Minibinder designs against a bacterial DUF4440 domain-containing protein

Target sequence: MTVQADLAAFFADYVEAFARRDPDRLSDLWEPVGLFPSPTGNFAMPRAAFRDHCVTLMEFYRQQGVVRPVGDLLSAEALFPDVAQARMAYRMLGEAGEIIATWEHVYILRRSDRWRISLTIADGEMAAWADKGVDL

Starting binder sequence: MKTLKEKLEELLERAIKEYGEEAGEQIKYFKDNVDKYVEGKSDSEAIKKLMKDFAAELGDGHSPIVFEFYNELFKIKKELKQ

Predicted structure:
């Protein structure tokens, strides 16, 4: 099975866990410590903190009217046999199927007993929310 | 009852303490400029503008911080509606 097929299945599981609001599954699909690199440093989350972050994120998306996240795997590449890079495009859909926001994420994944996300770099998420205006 | 300005000052002071290593200069900008957000605006307008500018300033690299900040603003908005 190719890395493209493995990561397509991985991200289908990931997006489905988001859609059903399952923070335990989401956090289990990450390494014990996840990284969020930035131009000014790294933000690191142990799994418990990431789980809490997922709960916050799901509530935020619900408040913005998101009912269905959709993800498309744009690319997947093995950097080493058990280390991969992927790019996902996300569309956050409302109840009528309208696109509320869209952005991309780049991921590095590592495979031990299974694939898990080691880090992500958002590409356009904060700009999307800044442009749309956030309703609380 | 505390005003929106007072609640924001407290929130931003806590955020600097918690995230100062990662985003301290960016958060400090907002702490030093709270008046620009609250003056001449309703509480709802001030919060909306602050949320917009905070996401833009911190950017994608600090999205976890932005979402925690949004959660705290949600709590403030609920308190002010009481």
């Amino acid at each position: 099975m190719t890395v493209q097929a493995d990561l397509a299945a991985f991200f289908a599981d990931y997006v489905e866990a988001f859609a059903r609001r399952d923070p335990d599954r989401l956090s289990d699909l990450w390494e014990p410590v996840g990284l969020f690199p930035s131009p000014t440093g790294n933000f690191a989350m142990p799994r418990a903190a990431f789980r809490d972050h997922c709960v916050t994120l799901m509530e935020f998306y619900r408040q913005q009217g998101v009912v269905r996240p959709v993800g498309d795997l744009l690319s997947a590449e093995a950097l080493f046999p058990d280390v991969a890079q992927a790019r996902m495009a996300y569309r956050m859909l409302g109840e009528a199927g309208e696109i509320i926001a869209t952005w991309e994420h780049v991921y590095i994944l590592r495979r031990s007993d299974r694939w898990r996300i080691s880090l992500t770099i958002a590409d356009g998420e904060m700009a999307a929310w800044a442009d749309k205006g956030v309703d609380l | 009852m505390k005003t929106l300005k007072e609640k924001l000052e407290e929130l931003l002071e806590r955020a600097i303490k918690e995230y100062g290593e990662e985003a301290g200069e960016q958060i400090k900008y907002f702490k030093d400029n709270v008046d620009k957000y609250v003056e001449g605006k309703s509480d709802s307008e001030a919060i909306k503008k602050l949320m917009k500018d905070f996401a833009a300033e911190l950017g994608d690299g600090h999205s976890p911080i932005v979402f925690e900040f949004y959660n705290e603003l949600f709590k403030i908005k609920k308190e002010l509606k009481q």

Every structure and binding effect described here was predicted by computation, not measured.

1. The binder variant I47L/F74K ranked better than the starting design and became the reference, the design to beat. In helix 4, F74 had rested against target Q63 and L136. Lysine kept the Q63 contact and formed a salt bridge with target E59, while binder Y70 picked up L136. In helix 3, L47 only grazed L136, as isoleucine had. The charge pair is a plausible source of the gain, though the swaps were not tested separately.

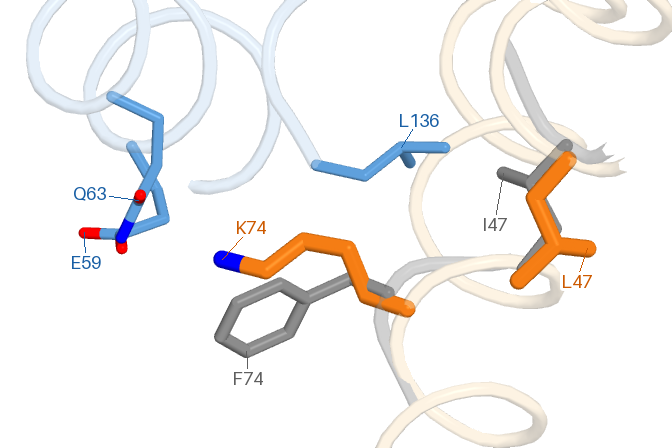
F74K and I47L beside target E59, Q63 and L136, with old side chains in gray, new ones in orange and target residues in blue. Each close-up shows one of several predicted models, with close polar atoms joined by dashes; only those that persist from model to model count as bonds in the text.

2. D60Y/K77W was predicted to bind far worse and was dropped. No reliable complex emerged. Binder loop residue D60 had hydrogen-bonded to the backbone of target G124, E125 and M126, and K77 in helix 4 to that of target L136. A small carboxylate suits a run of backbone amides, so bulky aromatics probably disrupted one or both polar anchors.

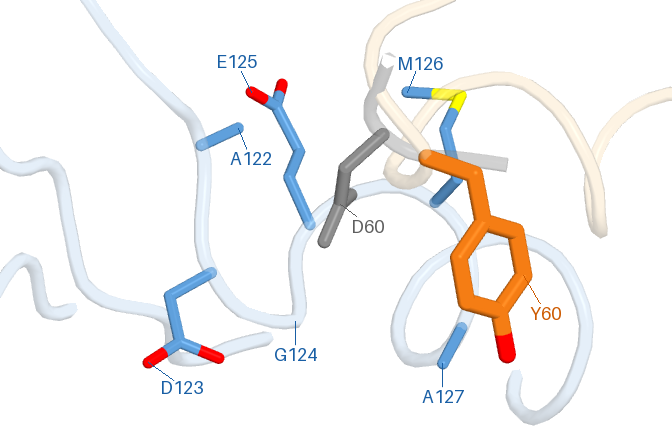
D60Y overlaid on the reference pose, near target A122 through A127.

3. For F67Y/Y70F, both in helix 4, the predicted effect was positive, and the variant became the reference. Y67 kept the phenylalanine's contacts with target H53, L57, F60, E125 and M126, and added hydrogen bonds to E125 and W129. This largely hydrophobic site evidently offered partners for a hydroxyl. F70 stayed against target F60, V134 and L136 and also reached Q63, consistent with a nonpolar patch where a plain ring suffices.

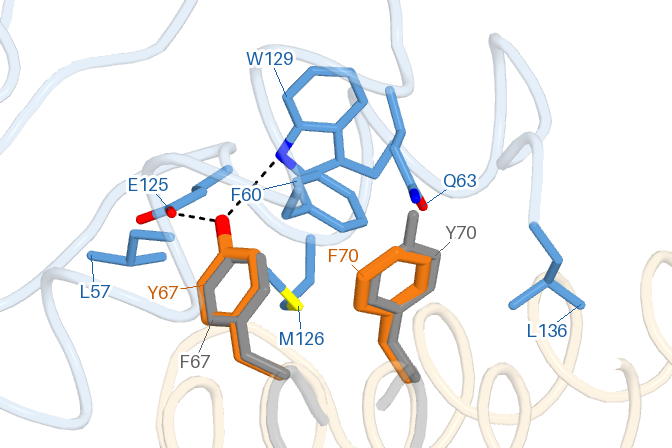
F67Y and Y70F among target L57, F60, Q63, E125, M126, W129 and L136.

4. D60S/V66E ranked far worse and was set aside. Its placement on the target was uncertain. Serine is probably too short to reproduce the backbone hydrogen bonds of binder D60, and glutamate put a charge where V66 in helix 4 had met the hydrophobic target M126. Either could explain the loss.

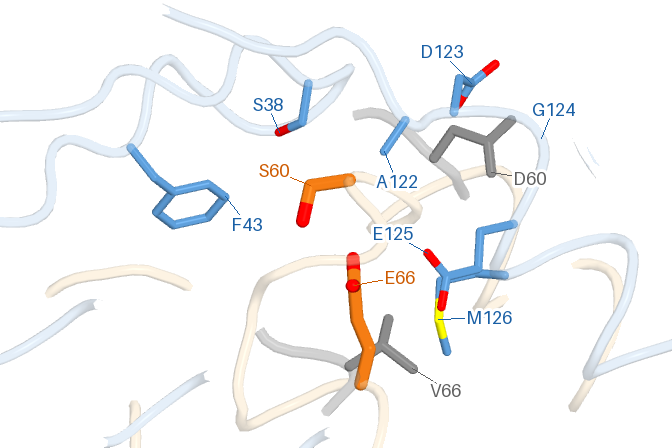
D60S and V66E with target S38, F43 and A122 through M126.

5. Y19P/F70Y was expected to hurt badly, and the reference stood. The variant had no dependable docked structure. Binder Y19 had leaned on target F43 from helix 1, which proline could distort. Since earlier designs had accommodated tyrosine at position 70, the proline is the stronger suspect.

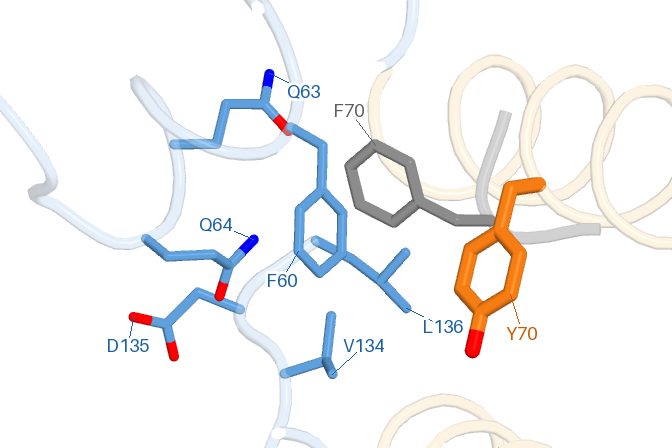
F70Y overlaid on the reference pose, near target F60, Q63, V134 and L136.

6. With Y67R/F70R, predicted binding fell sharply, so neither swap was kept. No convincing binding mode remained. The binder's two rings had covered target L57, F60, M126, W129 and V134, a hydrophobic surface likely to be a poor home for flexible, charged arginines.

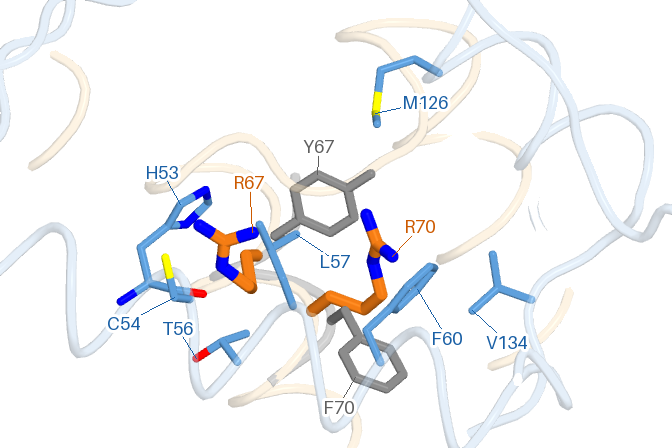
Y67R and F70R overlaid on the reference pose, near target H53, L57, F60, M126 and V134.

7. L47M/K52L, both in helix 3, ranked far below the reference and was discarded. The complex could not be modelled with confidence. Binder K52 had touched target A130 and hydrogen-bonded to its backbone, which a leucine side chain cannot do, while L47 had only brushed target L136. These modest contacts do not fully explain so large a drop.

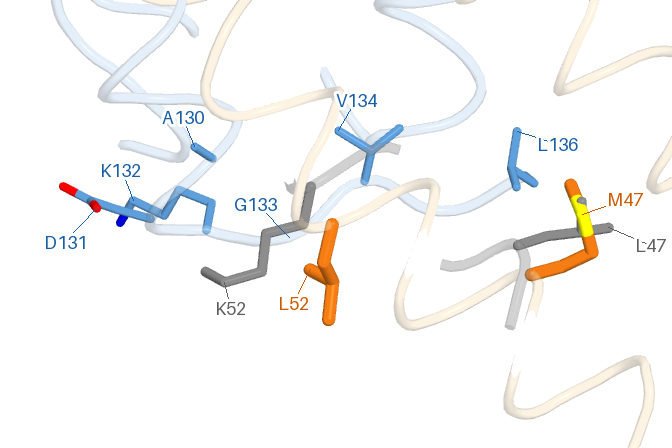
K52L and L47M overlaid on the reference pose, near target A130, D131, V134 and L136.

8. The predicted effect of G61E/Y67F was negative, leaving the reference unchanged. In the binder loop, E61 made contact with target S38 and P39, which glycine had only skimmed, but neighboring D60 lost its packing with target E125. F67 kept most of the tyrosine's contacts while giving up the hydrogen bonds to E125 and W129. That supports a role for the hydroxyl, although E61 may share responsibility.

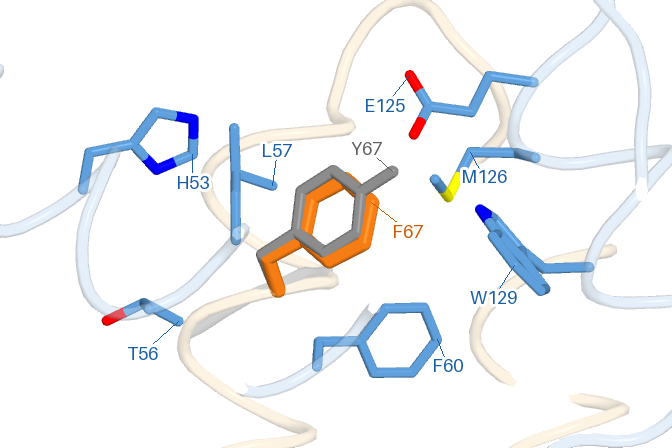
Y67F among target H53, L57, F60, E125, M126 and W129.

9. G61L/P64M ranked about level with the reference and was not adopted. L61 settled against target P39, and M64 in helix 4 met the same target F36, F43 and M45 as proline had. New hydrogen bonds from binder E21 to target T40 and from binder E68 to target H53 brought no net benefit. Both swapped positions appeared to tolerate a larger hydrophobic residue.

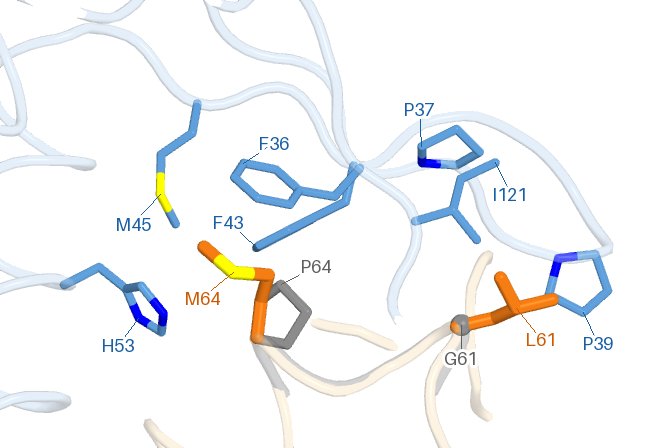
P64M and G61L with target F36, P39, F43, M45 and H53.

10. A55V/G59P left predicted binding essentially unchanged, and the reference stayed. V55 in helix 3 reached target M126, W129 and A130, and P59 in the binder loop met target P39. Meanwhile, binder K52 lost its hold on A130, and K77 its packing with target L136. Gains and losses may have cancelled, which also suggests that the K52 hydrogen bond was replaceable.

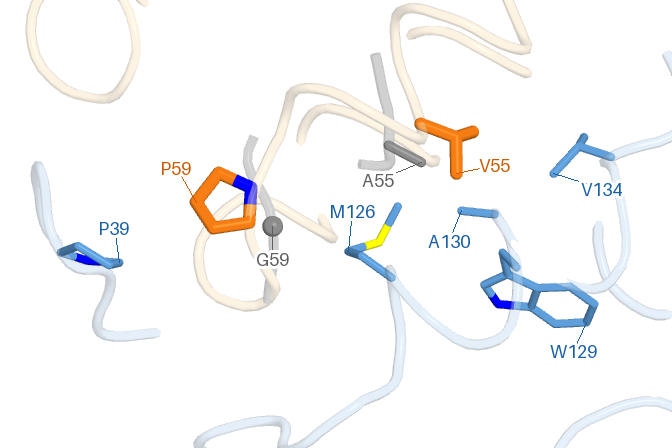
A55V and G59P with target P39, M126, W129 and A130.

11. G61Q/Y67R was predicted to bind much worse and was rejected. It yielded no trustworthy pose. Binder position 61 had accepted leucine, and glutamate with at most a moderate penalty, so the likelier cause was losing the Y67 ring and its hydrogen bonds to target E125 and W129.

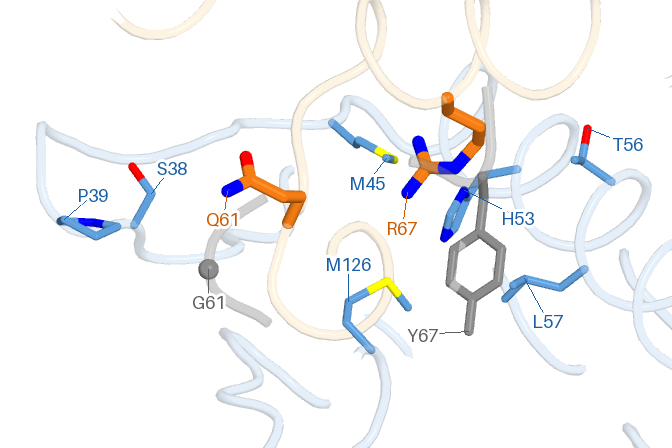
Y67R and G61Q overlaid on the reference pose, near target S38, P39, H53, L57 and M126.

12. A56L/D60N ranked far worse and was not carried forward. L56 in helix 3 made firmer contact with target A130, but binder N60 touched only target D123 and lost the backbone hydrogen bonds to G124, E125 and M126. Binder K52 also lost its bond to A130. Removing the like-charge pairing with D123 did not compensate, suggesting that the carboxylate was worth its repulsion, although the leucine may also have displaced the binder.

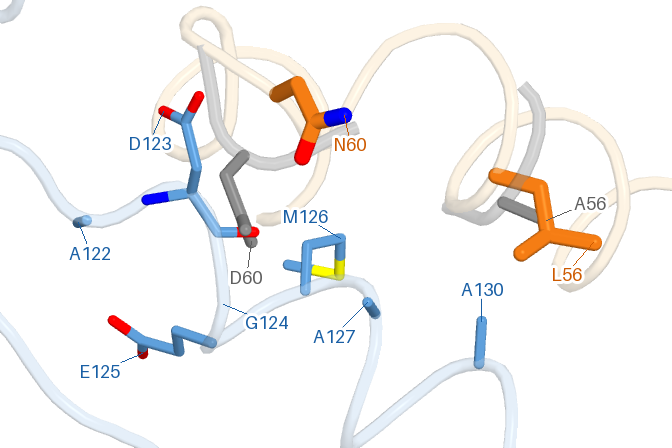
D60N and A56L with target A122 through A127 and A130.

13. For S63R/Y67S, the predicted effect was strongly negative, and the reference was retained. The binder's position could not be established. Its small S63 in helix 4 had sat against target M126, where arginine may not fit, and serine at 67 would leave most of the tyrosine's site empty.

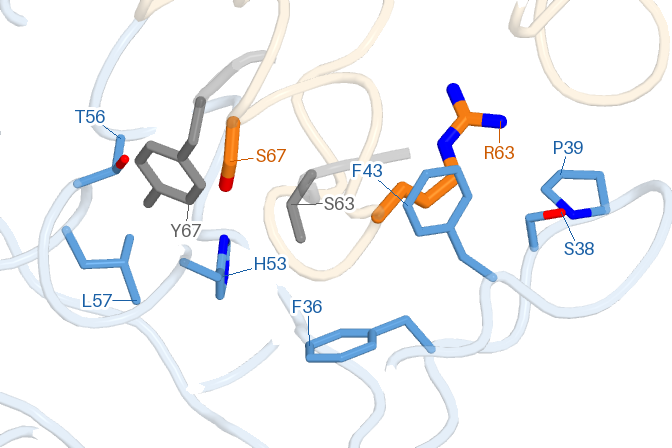
Y67S and S63R overlaid on the reference pose, near target F36, F43, H53 and L57.

14. H62F/L73V was expected to hurt severely and was dropped. No credible complex was found. Binder loop residue H62 had lain loosely by the polar target S38 and T40, perhaps a poor setting for phenylalanine. Valine, shorter and less suited to a helix, may have weakened the contact that L73 made from helix 4 with target L136. The contacts do not settle the cause.

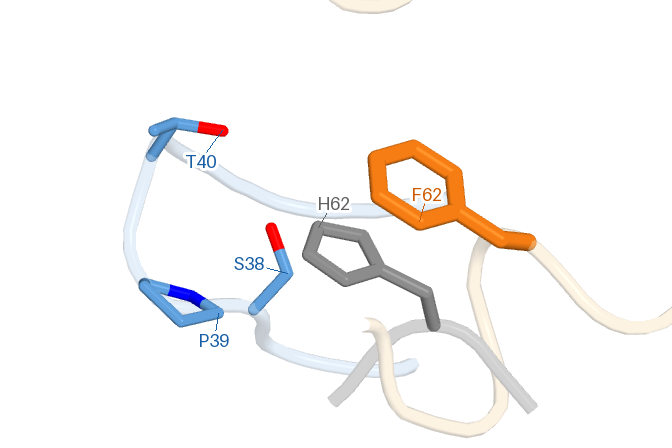
H62F overlaid on the reference pose, near target S38, P39 and T40.

15. Y19F/F70I ranked much worse, so the reference held. Binder F19 preserved the contact with target F43. I70 kept target F60 and V134 but no longer reached Q63 or L136, and the binder lost both the K74 salt bridge and the K52 hydrogen bond. Hydrophobicity alone seemed insufficient at position 70, where a broad ring spanned more of the patch.

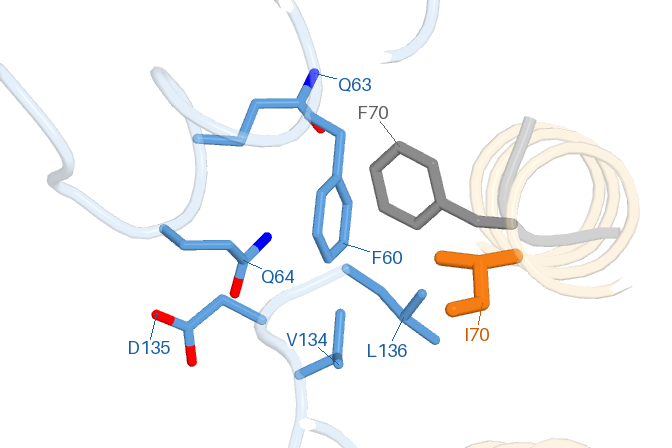
F70I among target F60, Q63, V134, D135 and L136.

16. A55F/A56M, in helix 3, was predicted to bind worse and was set aside. F55 spread across target F60, M126, W129, A130 and V134, and M56 touched A130. However, the binder shifted: its Y19 left target F43, and its D60 pulled away from target A122 and D123. The extra bulk probably bought local contact at the expense of overall fit.

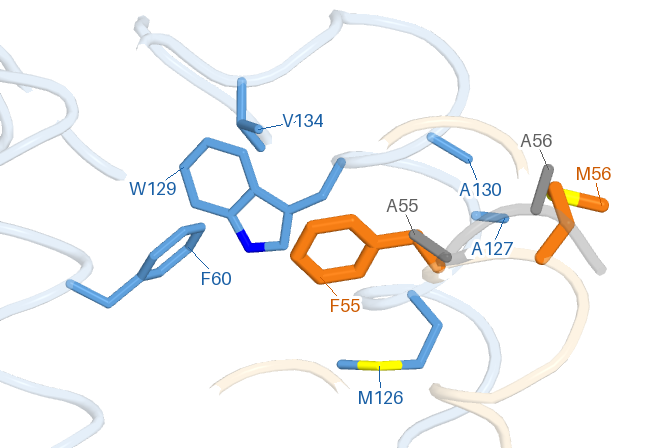
A55F and A56M with target F60, M126, W129, A130 and V134.

17. M51F/N71Q ranked better and became the reference. F51 in helix 3 lay against target V134, as methionine had. In helix 4, N71 had only skimmed target T56, whereas the longer glutamine hydrogen-bonded to target Q63, and binder F70 gained contact with target D135. The new bond or the stiffer ring may have helped. The gain came despite binder P64 leaving target F36 and K74 losing its salt bridge, so that charge pair was apparently dispensable.

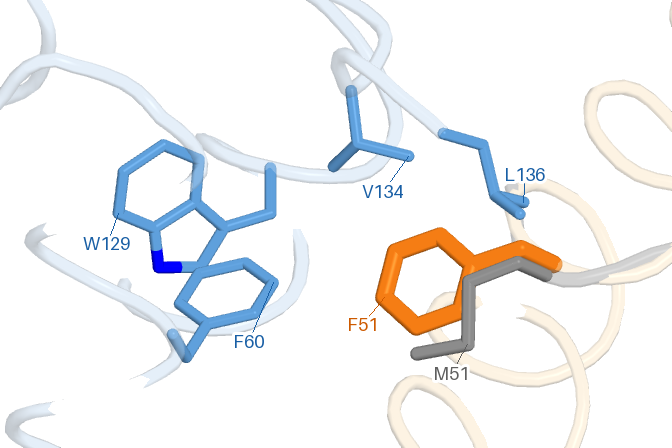
M51F with target F60, W129, V134 and L136.

18. D32E/D43N had no appreciable predicted effect and was not kept. These binder positions, in helices 2 and 3, made no stable target contact before or after. New contacts from binder K48 to target L136 and from K74 to target Q63 did not move the ranking.

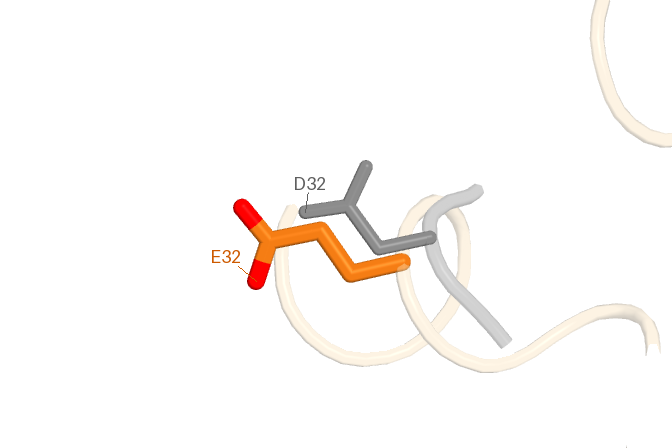
D32E, with no target residue near enough to be drawn.

19. F70R/Q71V was predicted to bind far worse and was rejected. Binder R70 still touched target F60, V134 and L136, and hydrogen-bonded to Q63 and the D135 backbone. V71 lost the glutamine's bond to Q63, while binder L47 and K52 lost their contact with L136 and bond to A130, respectively. The new polar bonds probably could not repay the cost of placing a charge on a hydrophobic patch, though valine may have contributed.

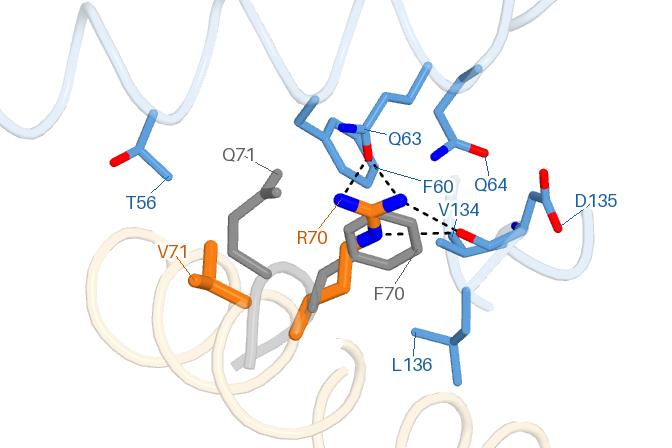
F70R and Q71V with target T56, F60, Q63, V134, D135 and L136.

The best design was variant 17, carrying I47L/M51F/F67Y/Y70F/N71Q/F74K. It ranked far better than the start and had a confidently predicted interface.

Final binder sequence: MKTLKEKLEELLERAIKEYGEEAGEQIKYFKDNVDKYVEGKSDSEALKKLFKDFAAELGDGHSPIVYEFFQELKKIKKELKQ

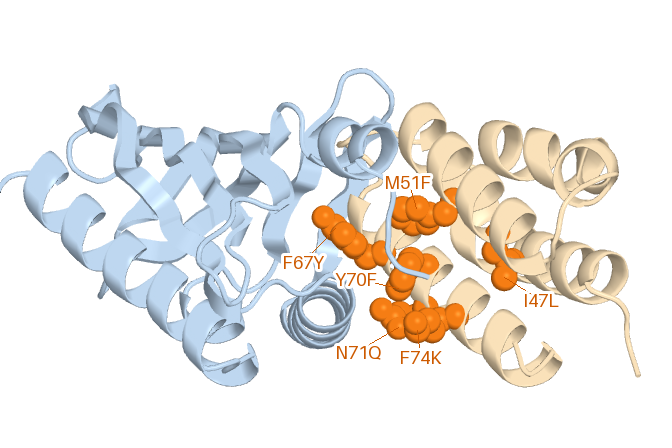
The whole final complex, with the target in pale blue, the binder in pale orange and side chains that differ from the start as orange spheres.

Because swaps came in pairs, individual preferences remain inferences. The predictions favored an interface built on three binder positions. Position 60 wanted aspartate, bonded to the backbone of target G124 through M126 despite nearby D123. Position 67 wanted an aromatic ring against target L57, F60 and M126, preferably tyrosine to hydrogen-bond with E125 and W129. Position 70 wanted another ring, preferably phenylalanine, across target F60, V134 and L136.

Around these, the favored design placed hydrophobic binder residues L47, F51, V66 and L73 against target M126, V134 and L136, with P64 on target F43 and M45. Its Q71 bonded to target Q63, and its K52 and K77 to the backbones of target A130 and L136. The predictions argued against replacing binder D60, putting charged or nonaromatic residues at 67 or 70, introducing proline into helix 1, and adding enough bulk at 55 and 56 to shift the binder.